# Editing a minibinder against an Aha1-like protein

The target is an Activator of Hsp90 ATPase homolog 1-like protein from Alphaproteobacteria.

Target sequence: MTELPKNYEEIIQVSASQEACFQAVATQMDKWWTRSTEGGLNGVGDKVTARFPPDYGFWTFEATSFERPNCIKMICTDAHHKVEGQPKEIDQEWLGTKIIWEFKTIGGKTEIKMTHEGLTPMLNCWEICLDGWNHFFKNSLKSFLCGEEPSPHVSI

Starting design: NIVRELADELQVASEQLEPLSSKIDHADKMYAKSAIKASLRLAREEDFREMMEVLERMLSNYRGRAIFEPVVRQVEKIRRLVGRAIRRQ

Predicted structure:
């Protein structure tokens, strides 16, 4: 019996408040993920688009759950991804995947858990997207929330 | 042996990219690495026309950005070699 592949899931802990962490994901993706972010989330049905110029890709997400300051769920409703040497099937691999953000206060710090349902080792984009989330989620967002220099995509 | 020469020059490009990794955007680094890897595969398959397209896209992404100048110069050298290989086909 073949074991199912596991979704990308990681946890960081930061000293910022739970509300500040929630807000960083909801409306401040341009500060830690990509400067070329359009829109933001203020409730269920709101959309945000993360673009990676010049031509690496973009992904649009729609909020399906918006429980301030505890949880944001969002689904990818539009996707475009281009990586040299990868098949064209990589283009829409994030379409229909879901990203679940959970925020919990533990011992005076905030624990942020991000699960990307559908981002598994079975996707062509796995390696580059794994490296991407390890950089943007584990490093850039953490630095942003700790008052240190974040490292969003800034190229145009 | 043009394929061996191209592989050697692509290795130089990779080596020039490595010191930049902590100073450039994450996506610029990772997509440049993918392009170099794709170029090496195309060189070994002698698909020089597709290799040229990959190199031109790399140059479009990095030309004019000072921190990438060593990598750009190396990619331009590789492009000239690929151009000669295409003309010999």
């Amino acid at each position: 019996m073949t074991e199912l592949p596991k979704n990308y899931e990681e946890i960081i802990q930061v000293s910022a408040s739970q509300e500040a962490c929630f807000q960083a994901v909801a409306t401040q993706m341009d500060k830690w993920w990509t400067r070329s972010t359009e829109g933001g989330l203020n409730g269920v049905g709101d959309k945000v688009t993360a673009r990676f110029p010049p031509d690496y890709g973009f992904w649009t997400f729609e909020a399906t759950s918006f429980e301030r300051p505890n949880c944001i769920k969002m689904i990818c409703t539009d996707a475009h991804h281009k990586v040299e040497g990868q098949p064209k099937e990589i283009d829409q691999e994030w379409l229909g995947t879901k990203i679940i953000w959970e925020f919990k206060t533990i011992g005076g710090k905030t624990e942020i858990k991000m699960t990307h349902e559908g981002l598994t080792p079975m996707l062509n984009c796995w390696e580059i997207c794994l490296d991407g989330w390890n950089h943007f989620f584990k490093n850039s967002l953490k630095s942003f929330l700790c008052g240190e220099e974040p490292s969003p995509h800034v190229s145009i | 042996n043009i394929v061996r020469e191209l592989a050697d020059e692509l290795q130089v490009a990779s080596e020039q990219l490595e010191p930049l990794s902590s100073k450039i955007d994450h996506a610029d680094k990772m997509y440049a690495k993918s392009a170099i890897k794709a170029s090496l595969r195309l060189a070994r398959e002698e698909d020089f026309r597709e290799m040229m397209e990959v190199l031109e896209r790399m140059l479009s992404n990095y030309r004019g950005r000072a921190i990438f100048e060593p990598v750009v110069r190396q990619v331009e050298k590789i492009r000239r070699l690929v151009g000669r290989a295409i003309r010999r086909q």

The binder is a helical protein of 89 residues. Its second helix lies across the target's Tyr56, His81 and Ile128 and reaches the target helix bearing Asp131 and Phe136. Its third helix meets the target's Pro54 and Glu84, while two binder loops touch the target's tail around Ser155.

All structures and binding outcomes here are computed predictions, not measurements. Edits are always to the binder, and each design is compared with the baseline, the best design so far.

## 1. Ala27 to Gly, Tyr31 to Asn, Ala35 to Asn, Arg57 to Glu

Ala27 and Tyr31 rest on the target's Tyr56, and Tyr31 also hydrogen-bonds to its His81. Ala35 touches the target's Glu84, with which Arg57 forms a salt bridge. The prediction for these edits is strongly unfavorable. No reliable pose emerges. Losing the aromatic ring and setting an acid beside an acid are both plausible causes.

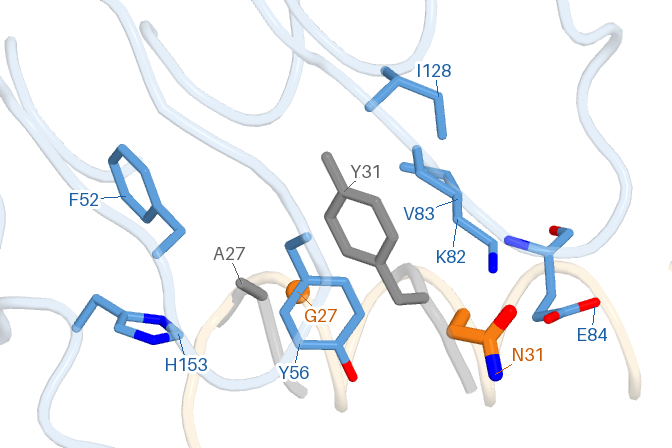
Tyr31 to Asn and Ala27 to Gly near Tyr56 and Val83, with old side chains gray, new ones orange and target residues blue. Throughout, dashed lines are the polar contacts of just the one model drawn; some don't hold up in repeat predictions, and the text doesn't count them.

## 2. Tyr31 to Phe, Ala38 to Pro, Arg57 to Glu, Asn61 to His

Besides Tyr31 and Arg57, this design alters Ala38, against the target's Glu84, and Asn61, against its Pro54. The combination is worth a look, because it sharply impairs predicted binding. The binder cannot be placed with confidence. Phenylalanine lacks the hydrogen-bonding hydroxyl, proline tends to disrupt helices, and the salt bridge is again impossible.

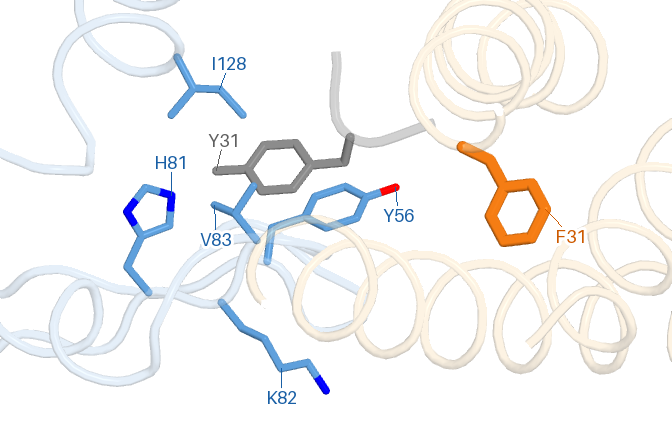
Tyr31 to Phe, overlaid on the baseline pose, near the target's Tyr56 and His81.

## 3. Ser14 to Ala, Ser34 to Met, Ser39 to Leu

Ser34 only grazes the target's Val83, Glu84 and Ile128; the other two serines make no lasting contact. Predicted affinity turns out higher. Met34 settles against the target's Val83, a sensible nonpolar pairing, though all three replacements may also help by favoring helix formation. This design becomes the baseline.

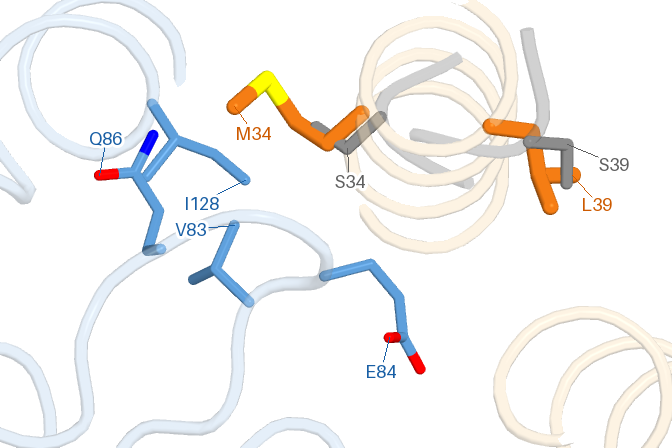
Ser34 to Met and Ser39 to Leu, with the target's Val83, Glu84 and Gln86.

## 4. Asp25 to Ala, His26 to Trp, Met30 to Gln, Met34 to Asn

Asp25 hydrogen-bonds to the target's tail, and His26 to its Asp131. Met30 lies on the target's Ile128 and Asp131, and Met34 on its Val83. The model suggests that these edits leave binding about unchanged. Trp26 spreads over the target helix from Asp131 to Phe136, perhaps offsetting the looser contacts of Ala25 and Gln30. The baseline stays.

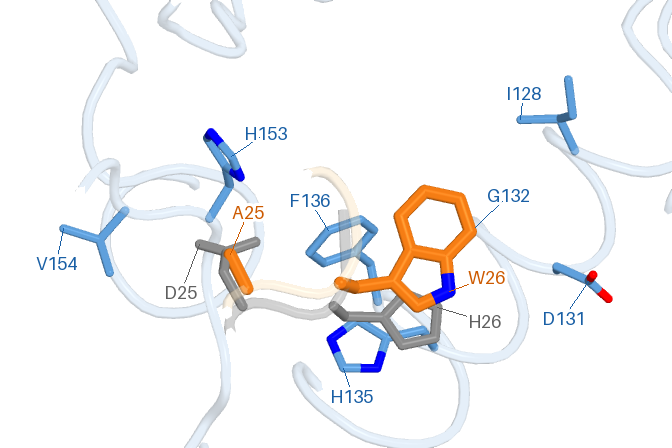
His26 to Trp and Asp25 to Ala near the target's His135, Phe136 and His153.

## 5. Asp28 to Met, Tyr31 to Leu, Arg57 to Glu

Asp28 hydrogen-bonds to the target's Tyr56 and Ser155, Tyr31 to its His81, and Arg57 pairs with its Glu84. Introducing these edits greatly lowers predicted affinity. No dependable pose remains, possibly because none of the replacements can reproduce those polar links.

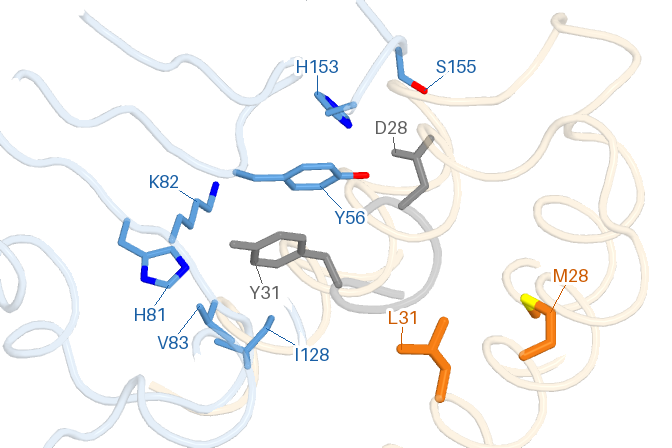
Tyr31 to Leu and Asp28 to Met, overlaid on the baseline pose, near the target's Tyr56, His81 and Ser155.

## 6. Lys23 to Arg, His26 to Phe

Lys23 has no stable partner, while His26 bonds to the target's Asp131 and leans on its His135. Swapping in this pair is expected to leave an about equally good binder. Phe26 covers the target's Asp131, Gly132, His135 and Phe136, apparently trading a hydrogen bond for broader packing. Neither edit is kept.

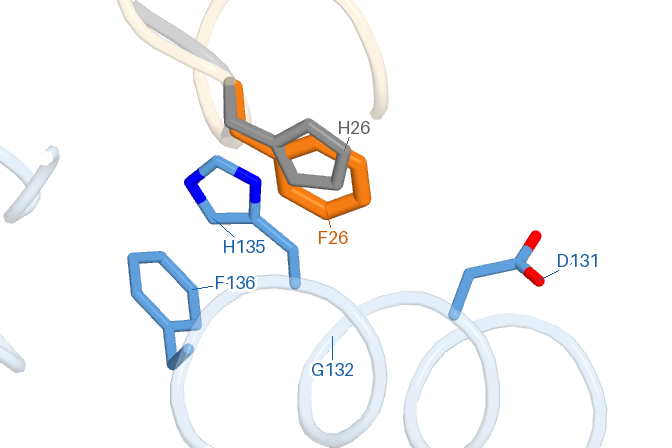
His26 to Phe against the target's Asp131, Gly132, His135 and Phe136.

## 7. Leu20 to Ile, His26 to Phe, Ile67 to Val, Arg79 to His

Of these residues, only His26 steadily touches the target, at Asp131 and His135. The computed effect is favorable. Phe26 covers the same patch as in design 6, and the other new residues stay off the interface, so the contacts do not explain the different result. All four edits enter the baseline.

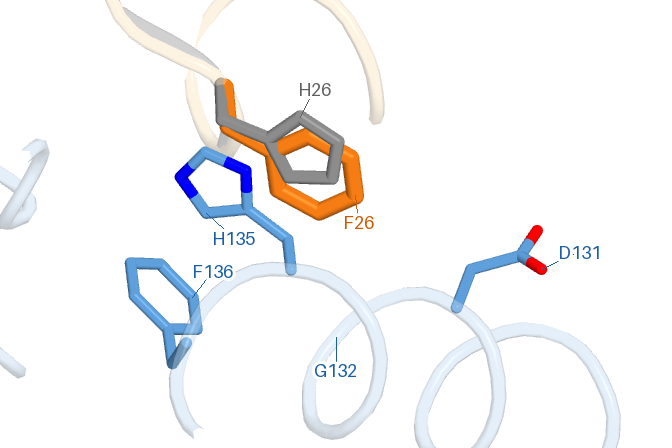
His26 to Phe beside the target helix spanning Asp131 to Phe136.

## 8. Tyr31 to Trp, Arg57 to Gln, Asn61 to Asp

Tyr31 and Arg57 engage the target's His81 and Glu84, respectively, and Asn61 now hydrogen-bonds to its Asp55. These edits deserve attention, because modelled binding falls steeply. Trp31 and Gln57 each find a hydrogen bond to the target's Lys82, but the original bonds and salt bridge disappear. Asp61 may also repel the target's Asp55.

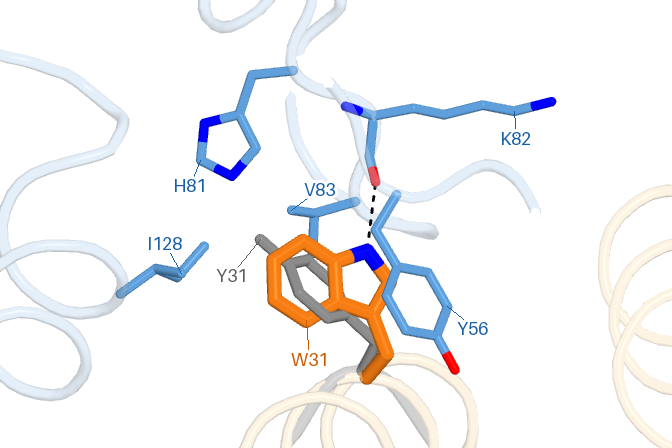
Tyr31 to Trp among the target's Tyr56, His81, Lys82 and Val83.

## 9. Tyr31 to Asn, Arg65 to Trp

Tyr31 sits against the target's Tyr56 and His81, and Arg65 hydrogen-bonds to its Ser155. Predicted affinity comes out lower. Asn31 bonds to the backbone of the target's Glu84 but loses His81, and Trp65 finds no steady partner. Either loss could account for the decline.

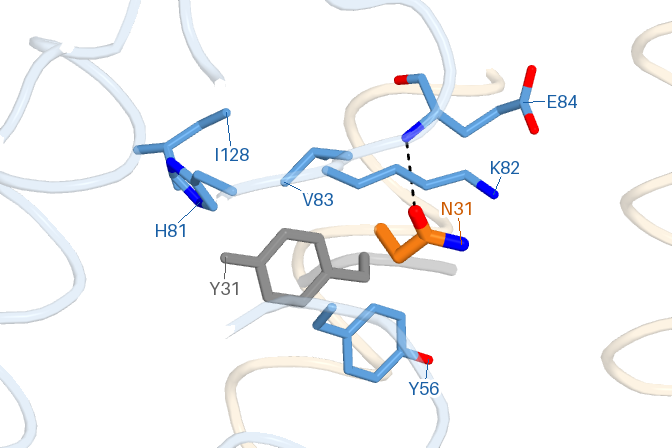
Tyr31 to Asn near the target's Tyr56, His81 and Glu84.

## 10. Asp25 to Met, Phe26 to Leu, Tyr62 to Phe

Asp25 holds the target's tail, Phe26 covers its helix, and Tyr62 hydrogen-bonds to its Tyr56. The model's verdict is much weaker binding. It offers no trustworthy pose. Since design 4 tolerates losing Asp25, suspicion falls on the lost ring at 26 or hydroxyl at 62, although methionine may suit position 25 less than alanine does.

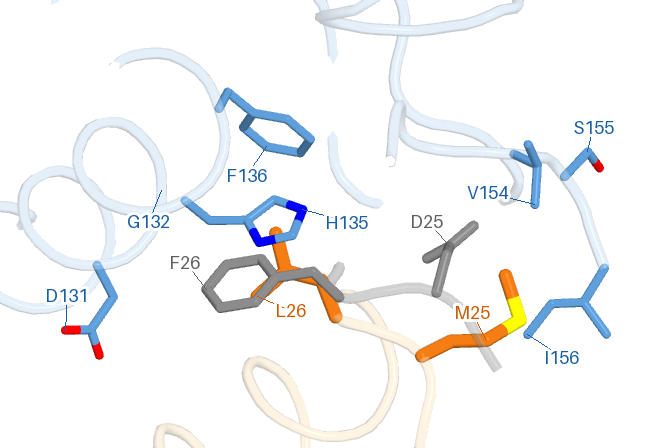
Phe26 to Leu and Asp25 to Met near the target's Phe136, Val154 and Ser155.

## 11. Pro19 to Ala, Leu42 to Tyr

Pro19, in the first helix, and Leu42, in the second, have no regular contact with the target. Introducing these edits raises predicted affinity. Tyr42 brushes the target's Gly85, and the binder's Arg41 gains a hydrogen bond to that glycine's backbone. Removing proline may also steady the first helix. Both edits join the baseline.

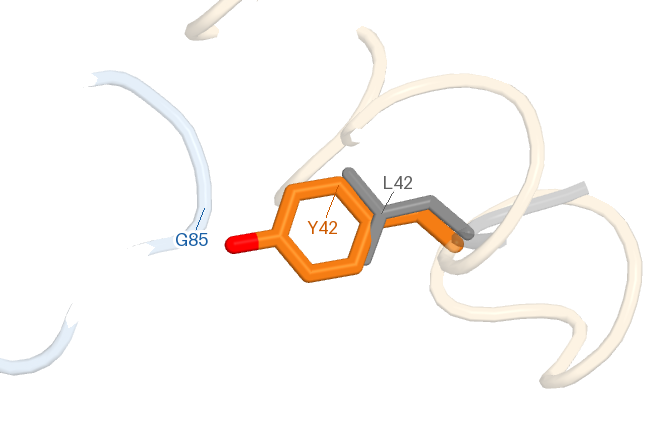
Leu42 to Tyr near the target's Gly85.

## 12. Tyr31 to Val, Arg57 to Ile

Tyr31 contacts the target's Tyr56, His81 and Ile128, while Arg57 lies along its Lys82 and pairs with its Glu84. Swapping in these residues is predicted to leave a far weaker binder. Val31 touches only the target's Tyr56 and Val83, and Ile57 meets its Glu84 without a charge. Nonpolar contact alone seems a poor substitute here.

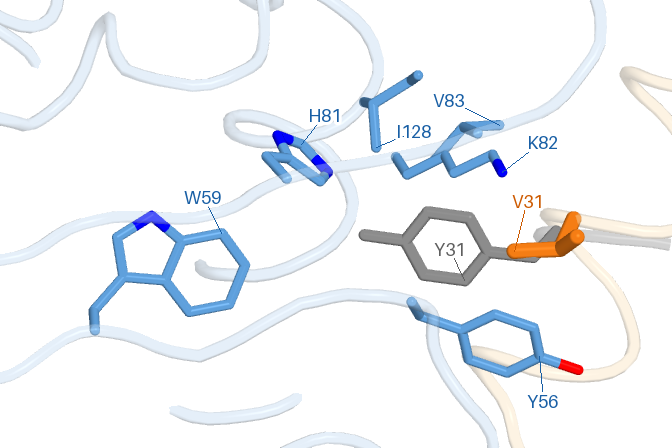
Tyr31 to Val among the target's Tyr56, His81, Val83 and Ile128.

## 13. Phe26 to Tyr, Val54 to Ile, Asn61 to Ile

Phe26 lies on the target helix, Val54 touches the target's Glu84, and Asn61 bonds to its Asp55. The prediction is unfavorable. Tyr26 adds hydrogen bonds to the target's Asp131 and Gly132, and Ile54 keeps its contact, but Ile61 cannot bond to Asp55. That loss, or the cost of burying a hydroxyl, may outweigh the additions.

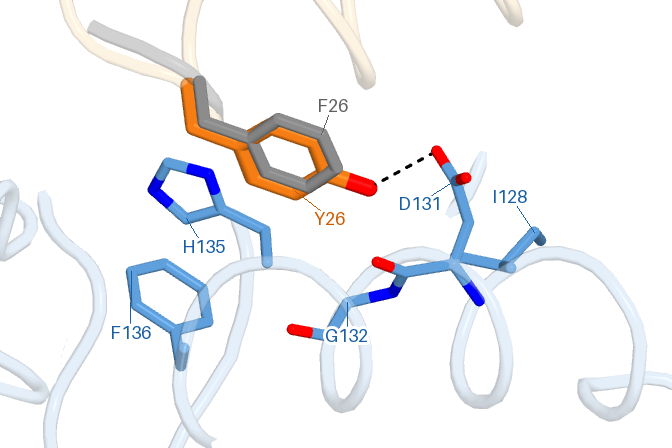
Phe26 to Tyr beside the target's Asp131, Gly132 and Phe136.

## 14. Asp28 to Leu, Met30 to Ser, Val54 to Ala

Asp28 bonds to the target's Tyr56 and Ser155, Met30 rests on its Ile128 and Asp131, and Val54 meets its Glu84. This set is instructive, because it impairs modelled binding. Leu28 touches the same partners without hydrogen bonds, and Ser30 no longer reaches Asp131. The binder's Glu50 also comes near the target's Glu84, possibly adding repulsion.

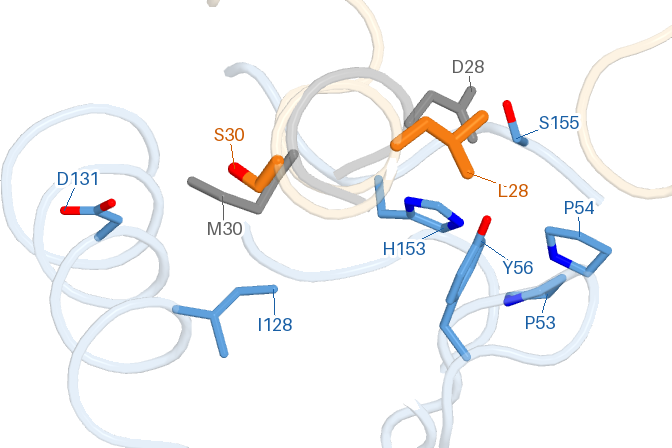
Asp28 to Leu and Met30 to Ser near the target's Tyr56, Ile128 and Ser155.

## 15. Phe26 to Lys, Ala27 to His, Arg57 to Tyr, Tyr62 to Arg

Ala27 nestles among the target's Phe52, Tyr56 and His153. Phe26, Arg57 and Tyr62 engage the target's helix, Glu84 and Tyr56, respectively. Computed affinity ends up far lower. No convincing pose is found. Histidine may crowd the space around position 27, while three other established interactions are disturbed.

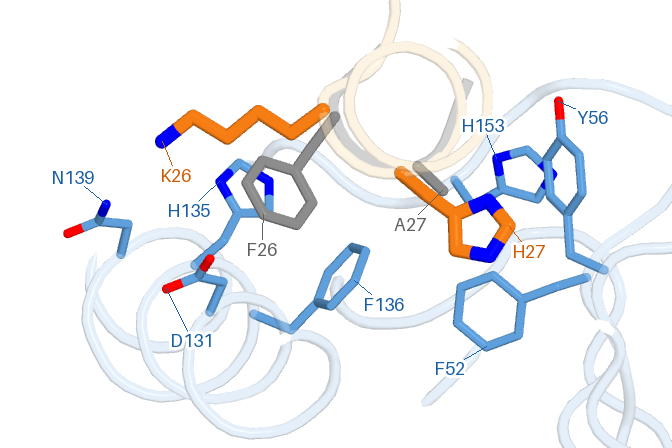
Phe26 to Lys and Ala27 to His, overlaid on the baseline pose, near the target's Phe52, Tyr56 and Phe136.

## 16. Ala38 to Lys, Arg65 to Glu

Ala38 touches the target's Glu84, and Arg65 bonds to its Ser155. The model expects these edits to weaken binding greatly. Lys38 contacts the target's Gly85, whose bond with the binder's Arg41 disappears, and Glu65 makes no steady contact. Those losses seem to outweigh a new salt bridge from the binder's Arg57 to the target's Asp55.

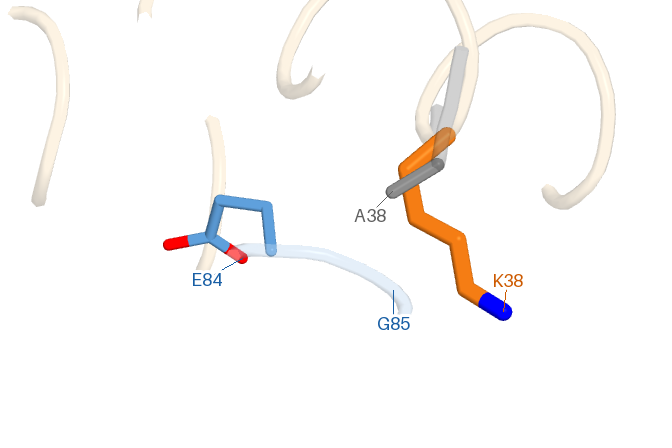
Ala38 to Lys near the target's Glu84 and Gly85.

## 17. Asp25 to Glu, Ala27 to Glu, Arg57 to Thr

Asp25 bonds to the target's tail, Ala27 sits among its aromatic rings, and Arg57 pairs with its Glu84. Introducing these edits lowers predicted affinity by a wide margin. Glu25 still holds the tail, but Glu27 puts a charge among the rings and Thr57 cannot form the salt bridge. Those two are the likelier causes.

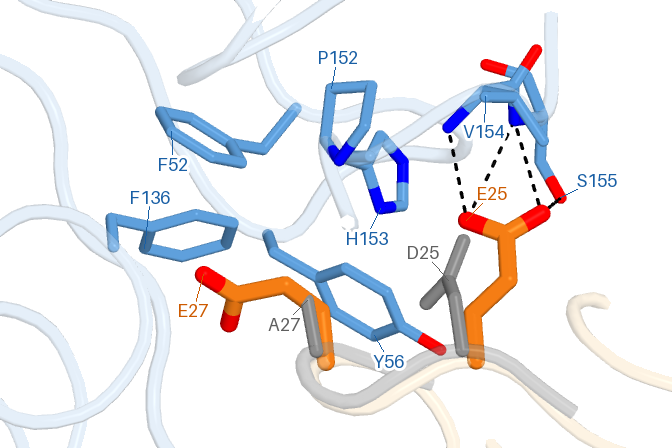
Asp25 to Glu and Ala27 to Glu near the target's Phe52, Tyr56 and His153.

## What the predictions favor

The best is design 11, which includes the edits of designs 3 and 7. It has a confidently modelled interface and is predicted to bind far better than the start.

Final design: NIVRELADELQVAAEQLEAISSKIDFADKMYAKMAIKALLRYAREEDFREMMEVLERMLSNYRGRAVFEPVVRQVEKIHRLVGRAIRRQ

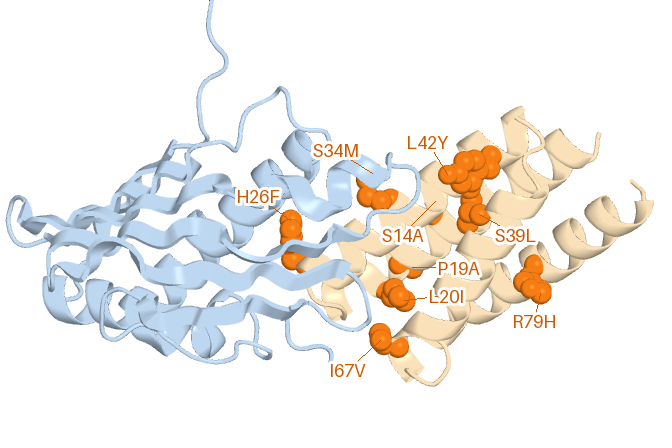
The final complex, with the target pale blue, the binder pale orange and side chains that differ from the start as orange spheres.

The predictions favor keeping the binder's Tyr31, with its ring on the target's Tyr56 and a hydrogen bond to its His81, and the binder's Arg57, paired with the target's Glu84. Every design replacing either fares worse, though neither is ever edited alone.

On the binder's second helix, they favor an aromatic residue at 26, small alanines at 27 and 38, and methionines at 30 and 34 against the target's Ile128 and Val83. Around this core, the binder's Asp28, Asn61, Tyr62 and Arg65 supply hydrogen bonds, while Asp25 appears more negotiable. Helix-friendly residues away from the interface may also help.

The changes to avoid, on this evidence, are acids facing the target's Glu84 or Asp55, bulk or charge at binder position 27, and exchanges of the core's polar links for purely nonpolar contact.